The target was a PAS domain-containing protein from the Bacteroidota/Chlorobiota group.

Target sequence: MTTPTPSVSIPDFGSASKSESPHVPVLTLDREGTIQDSNEPARRALEYSSEDSIDPCFFSHVHGRNLQRVMRDLAHMVSHRKQRARWLLRLRTGNGRWRWYRAVARNHLDHSSATIQVHLRPL

Starting binder sequence: NEALIRLFFAPVRFFKKNPSLFPIFERFHEDIVSELSKEGGDESKKLISILKSIYRSFYSYLFQ

Structure prediction before any mutation:
Amino acid sequence: MTTPTPSVSIPDFGSASKSESPHVPVLTLDREGTIQDSNEPARRALEYSSEDSIDPCFFSHVHGRNLQRVMRDLAHMVSHRKQRARWLLRLRTGNGRWRWYRAVARNHLDHSSATIQVHLRPL
Amino acid sequence: NEALIRLFFAPVRFFKKNPSLFPIFERFHEDIVSELSKEGGDESKKLISILKSIYRSFYSYLFQ
Repeated sequence: MTTPTPSVSIPDFGSASKSESPHVPVLTLDREGTIQDSNEPARRALEYSSEDSIDPCFFSHVHGRNLQRVMRDLAHMVSHRKQRARWLLRLRTGNGRWRWYRAVARNHLDHSSATIQVHLRPL
Repeated sequence: NEALIRLFFAPVRFFKKNPSLFPIFERFHEDIVSELSKEGGDESKKLISILKSIYRSFYSYLFQ
């Protein structure tokens, strides 16, 4: 049984199914790399206050040294050649500085949500 | 393959604001075109033609 989507905000720590865990930082992207949603743990992990807007272009947050790999892996996901990518990324935070994250992107483009779910863990 | 085409257009504004990073887009474009060329087939050839056209238009937009 899957837990509700992040918009429901139900606390849950189960096995790592999808994006149902409210404690895991998650960004939800569309097929163009636009951030459609971010849960509260993701906002905290990226150092945004509740008043701040997050630039919806995922690429704008990614350090240039990581950007080619991210773009290539997303291209493989949207062309149905990749189901998951693991990244070690520097992301620009809401405080304007670069921080390292371990990221796992999961391809849900064939699901009803038609998204790419990016789980983040600050290092 | 419309999703891939849209992904190529999605970063246009980012690279317009960050033209010094354009070599990253060039490498990305080259990687994808190379992989499509290895697979062959009519769909891959059509897609390569579209992506090359996007690259030329984007280059012109950024540097003219």

All structures and changes in binding described here were predicted by computer, and none was measured experimentally.

## Mutant 1

Replacing the binder's leucine 21 with glutamine gave a mutant that came out behind in the prediction. Leu21 sat in a loop with no lasting hold on the target, yet the mutant could not be docked with confidence. No lost contact explained this, and the starting binder remained the working design.

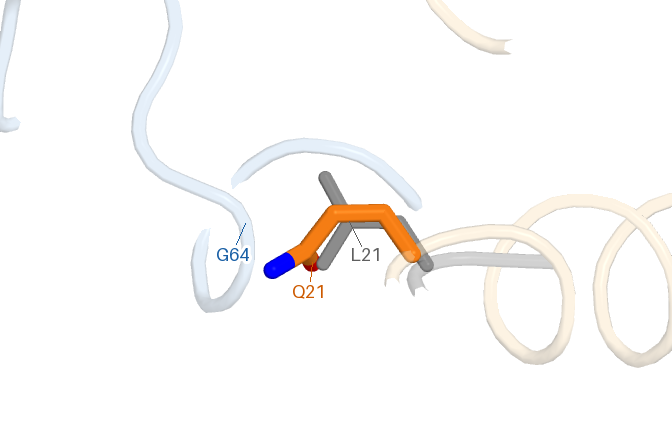
Leucine 21 to glutamine near target Gly64, with the old side chain gray, the new one orange and target residues blue. Here and below, any dashes link polar atoms that lie close in one sampled model; the text follows the consensus of the predictions, so the two can differ.

## Mutant 2

Isoleucine 24 to valine came out ahead in the prediction and became the working design. In the binder's second helix, Ile24 had rested against target Gly64, Leu67 and Gln68. Valine kept Leu67 and Gln68 but left Gly64, while binder Arg6 lost its salt bridge to target Glu32. The gain despite these losses suggested that a smaller hydrophobic group fitted more comfortably.

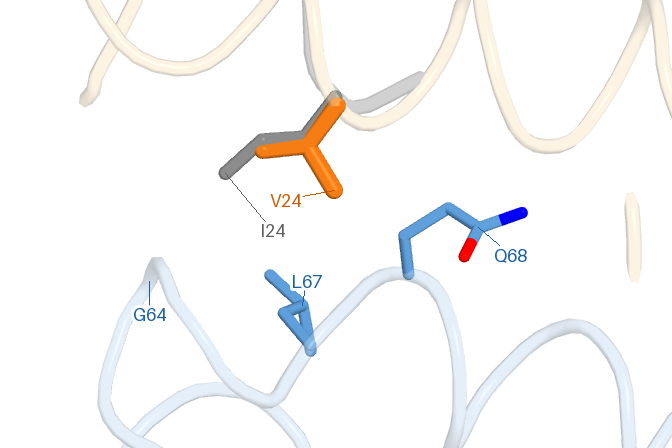
Isoleucine 24 to valine, with target Gly64, Leu67 and Gln68.

## Mutant 3

With aspartate 31 changed to asparagine, the binder came out far behind in the prediction. Asp31, in the second helix, had hydrogen-bonded to target Gln68 and lain against target Arg72; the mutant had no reliable placement. Asparagine is similar in size but neutral, so the negative charge beside the arginine probably mattered.

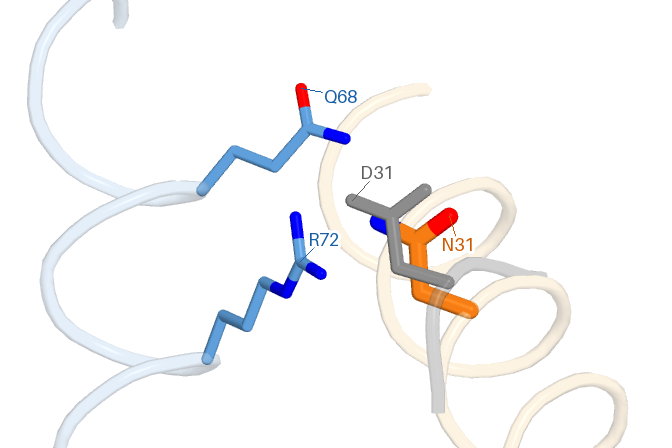
Aspartate 31 to asparagine, with target Gln68 and Arg72.

## Mutant 4

The next replacement, isoleucine 32 to glutamine, came out behind in the prediction. Ile32 had packed from the second helix onto target Ala75, which glutamine only grazed. A polar amide was presumably a poorer partner for alanine's methyl group, and a new contact between binder Leu21 and target Gly64 did not compensate.

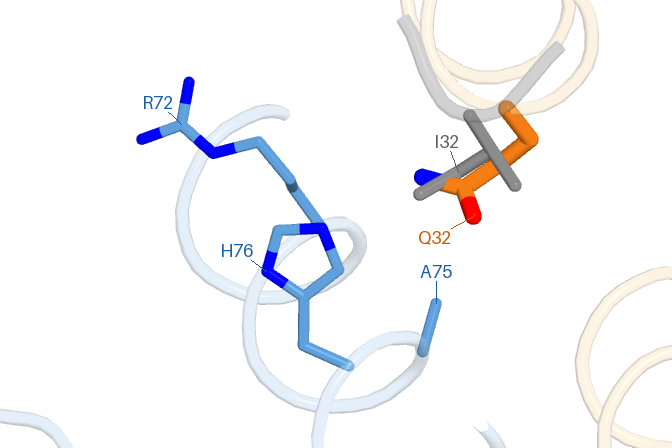
Isoleucine 32 to glutamine, with target Arg72, Ala75 and His76.

## Mutant 5

Phenylalanine 28 to glutamate came out far behind in the prediction. The ring had reached from the second helix across target Met71, Arg72 and Ala75, and without it the binding arrangement was uncertain. Although glutamate can pair with arginine, this site apparently needed broad nonpolar coverage more than another charge.

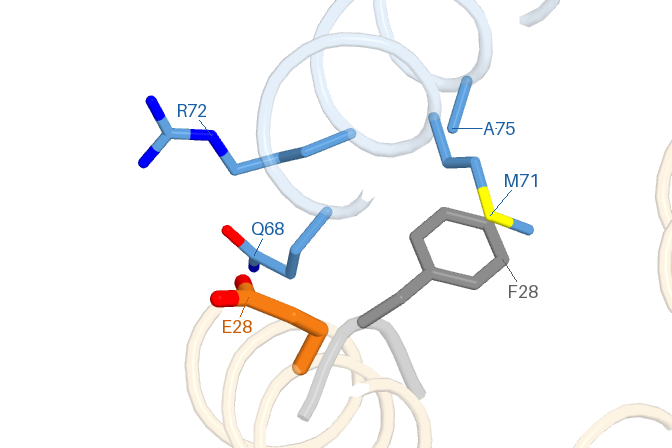
Phenylalanine 28 to glutamate, laid onto the earlier design's pose, with target Gln68, Met71, Arg72 and Ala75.

## Mutant 6

Changing glutamate 35 to arginine left the binder far behind in the prediction. Glu35, farther along the second helix, had hydrogen-bonded to target His76, whereas the mutant found no dependable position. The charge reversal probably removed a good hydrogen-bond acceptor and introduced repulsion from nearby target Arg72 and Arg81.

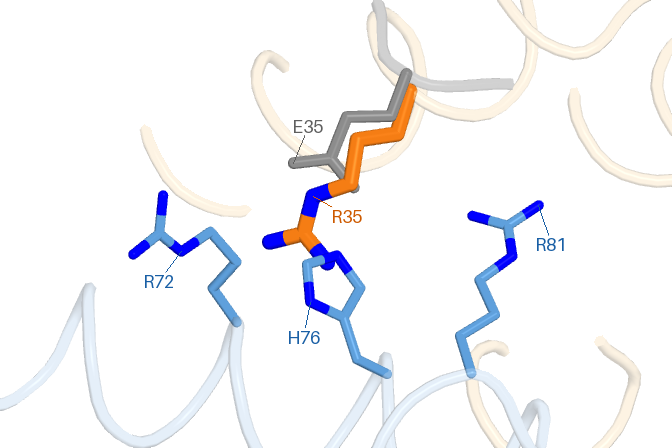
Glutamate 35 to arginine, laid onto the earlier design's pose, with target Arg72, His76 and Arg81.

## Mutant 7

The mutant carrying arginine 56 to serine came out ahead in the prediction and took over as the working design. This position lay in the binder's third helix, where neither side chain engaged the target consistently. The contacts offered no explanation for the gain.

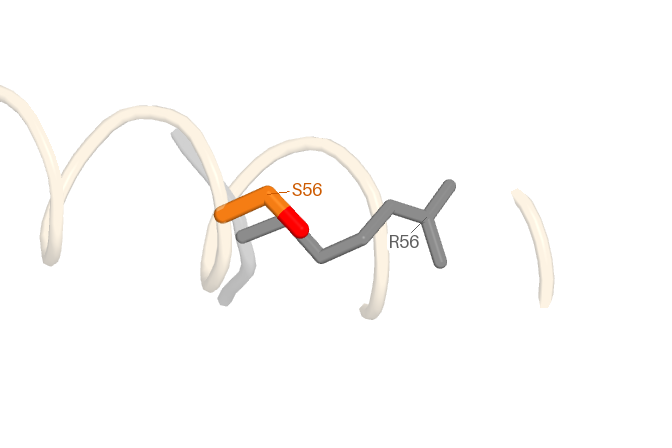
Arginine 56 to serine, with no target residue close enough to be drawn.

## Mutant 8

Phenylalanine 14 to histidine came out far behind in the prediction. From the first helix, Phe14 had nestled against target Phe59, Ser60 and Leu67, but the mutant yielded no trustworthy complex. Histidine's ring is smaller and more polar, which likely made it a poor match for this largely hydrophobic patch.

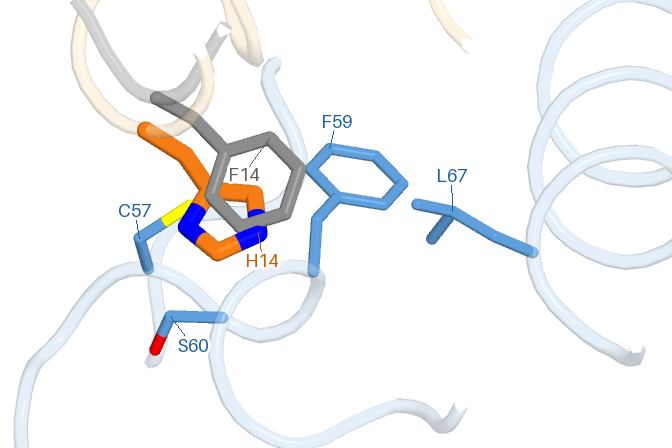
Phenylalanine 14 to histidine, with target Cys57, Phe59, Ser60 and Leu67.

## Mutant 9

When leucine 21 became asparagine, the binder came out far behind in the prediction. Leu21 had only brushed target Gly64, too little to account for the mutant's uncertain docking. Since both amides fared poorly here, leucine may have helped support the binder's own loop.

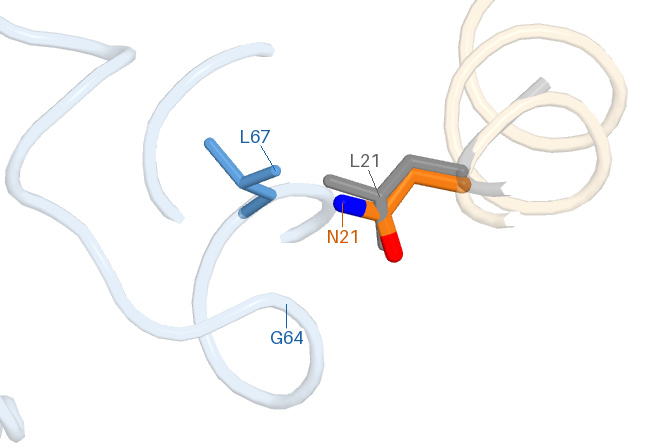
Leucine 21 to asparagine, with target Gly64 and Leu67.

## Mutant 10

Aspartate 31 to glutamine came out far behind in the prediction. The aspartate had accepted a hydrogen bond from target Gln68, and the mutant could not be placed securely. Glutamine can also form hydrogen bonds, but its extra reach was no remedy: both neutral replacements pointed to a need for the carboxylate.

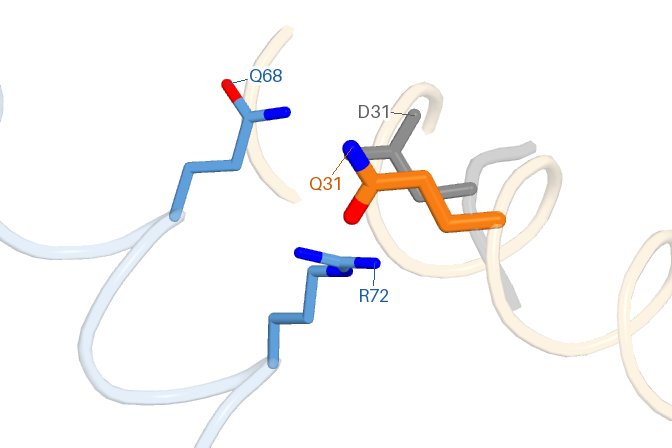
Aspartate 31 to glutamine, with target Gln68 and Arg72.

## Mutant 11

Exchanging arginine 27 for aspartate put the binder far behind in the prediction. Arg27 had stretched from the second helix to lie against target Gln68; with aspartate, no convincing binding arrangement emerged. Lost reach, or repulsion from the binder's own Asp31 one turn away, could have been responsible.

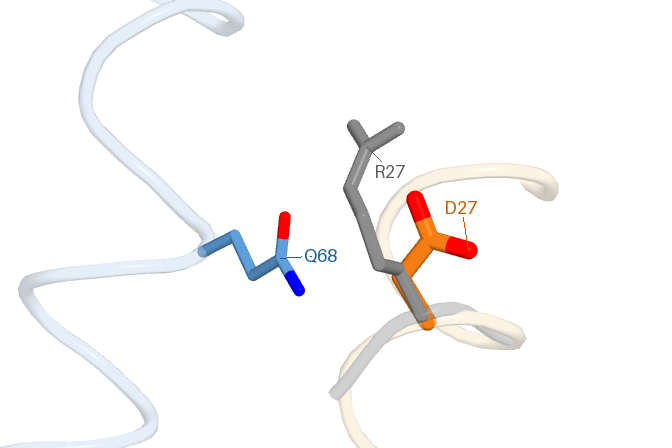
Arginine 27 to aspartate, with target Gln68.

## Mutant 12

Valine 24 to phenylalanine came out far behind in the prediction. Valine had fitted against target Leu67 and Gln68, while the aromatic mutant had no well-defined position. Taken with valine's advantage over isoleucine, this suggested limited room against the target helix.

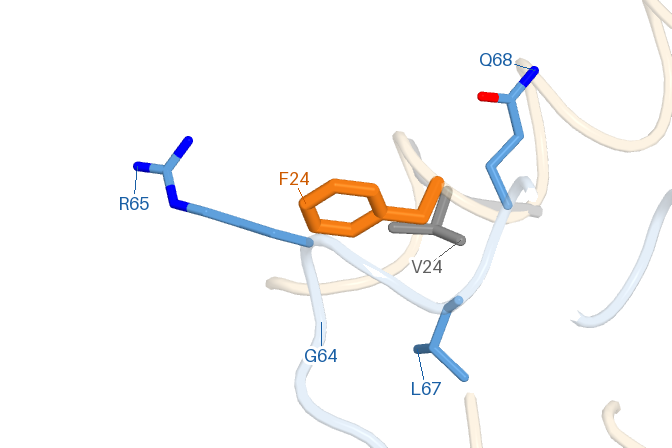
Valine 24 to phenylalanine, with target Gly64, Arg65, Leu67 and Gln68.

## Mutant 13

With leucine 7 replaced by glycine, the mutant came out far behind in the prediction. Leu7, in the first helix, had packed against target Glu32, Leu74 and Ala75; glycine made only glancing contact with Ala75 and Val78. Binder Phe15 also lost target Leu67, and binder Ile32 lost target Ala75.

Binder Arg13 gained a salt bridge to target Glu32 and binder Phe14 reached target Cys57, but these did not offset the losses. Glycine probably left a cavity and may have loosened the helix.

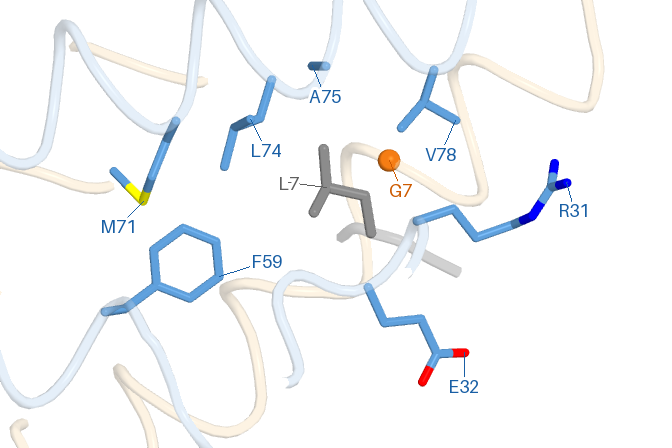
Leucine 7 to glycine, with target Arg31, Glu32, Phe59, Met71, Leu74, Ala75 and Val78.

## Mutant 14

Alanine 3 to proline came out far ahead in the prediction and was carried into the working design. Ala3 had touched target Val78, and proline added target Arg31. Proline is often well tolerated in a helix's first turn, so its ring may have extended the packing while steadying the start of the first helix.

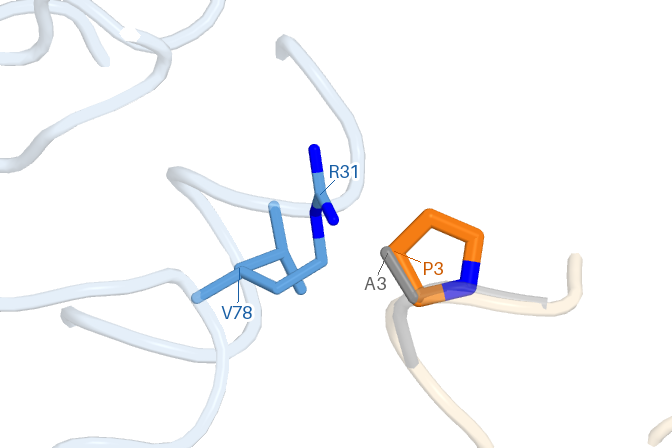
Alanine 3 to proline, with target Arg31 and Val78.

## Mutant 15

Glutamate 35 to glutamine came out behind in the prediction. Glu35 had both packed against target His76 and hydrogen-bonded to it, whereas glutamine scarcely met it. New packing of binder Leu7 on target Phe59 and binder Asp31 on target Arg72 did not make up the difference. Removing the charge cost less than reversing it had, consistent with a preference for an acid.

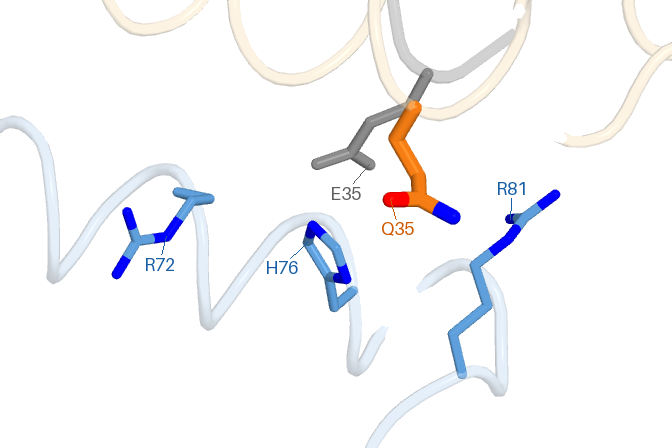
Glutamate 35 to glutamine, with target Arg72, His76 and Arg81.

## Mutant 16

Replacing proline 11 with isoleucine brought the binder out ahead in the prediction, making this the working design. Both residues packed against target Phe59 and Met71, but the surroundings shifted. Binder Leu7 gained target Val78, binder Phe14 gained target Met71, and binder Arg13 formed a salt bridge with target Glu32. Meanwhile, binder Pro3 and Phe15 lost target Val78 and Leu67, respectively.

Unlike position 3, position 11 lay well inside the first helix, where proline interrupts backbone hydrogen bonding. Isoleucine may have relieved that strain while keeping the contact hydrophobic.

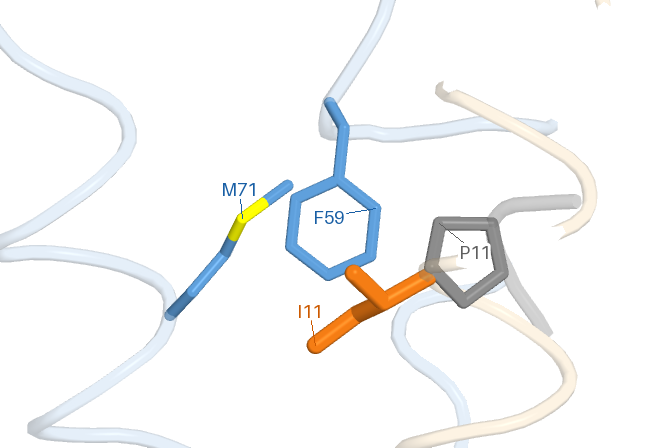
Proline 11 to isoleucine, with target Phe59 and Met71.

## Mutant 17

Arginine 6 to lysine came out about level in the prediction, and the working design was unchanged. Arg6, in the first helix, had packed against and salt-bridged target Glu32, but also sat near the like charge of target Arg31. Lysine made only faint contact with Glu32, so lost attraction and relieved repulsion may have roughly cancelled.

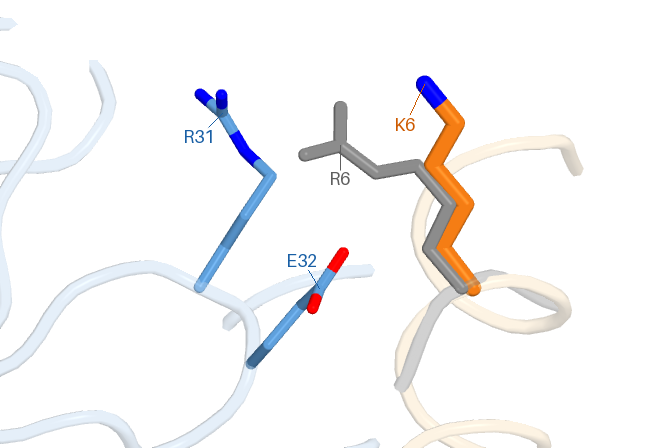
Arginine 6 to lysine, with target Arg31 and Glu32.

## What the target favored

The best design was mutant 16, which combined isoleucine 24 to valine, arginine 56 to serine, alanine 3 to proline and proline 11 to isoleucine. It came out far ahead of the starting binder in the prediction, with a confidently modelled interface.

Final binder sequence: NEPLIRLFFAIVRFFKKNPSLFPVFERFHEDIVSELSKEGGDESKKLISILKSIYSSFYSYLFQ

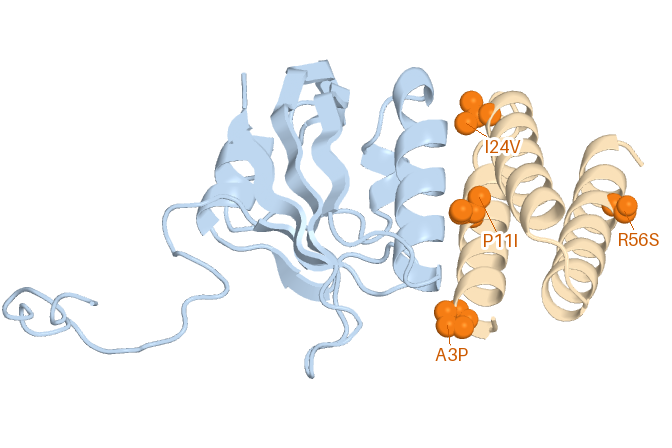
The final complex, with the target pale blue, the binder pale orange and side chains that differ from the start as orange spheres.

The predictions favored a hydrophobic face built from the binder's first two helices. Leu7, Ile11, Phe14, Phe28 and Ile32 covered target Phe59, Leu67, Met71, Leu74, Ala75 and Val78, supported by the untested binder residues Leu4 and Phe15. Position 24 suited a small nonpolar side chain, and proline was favored at position 3 but less so than isoleucine at 11.

Beside this face, the predictions favored acids at binder positions 31 and 35, facing target Gln68, Arg72 and His76, and the long Arg27 against Gln68. Binder Glu39 paired with target Arg81 but was never varied, while position 6 accepted either arginine or lysine. The changes to avoid, according to the predictions, were making the hydrophobic face polar, emptying position 7, crowding position 24, removing the charge at 31 or 35, placing aspartate at 27, and exchanging Leu21 for an amide.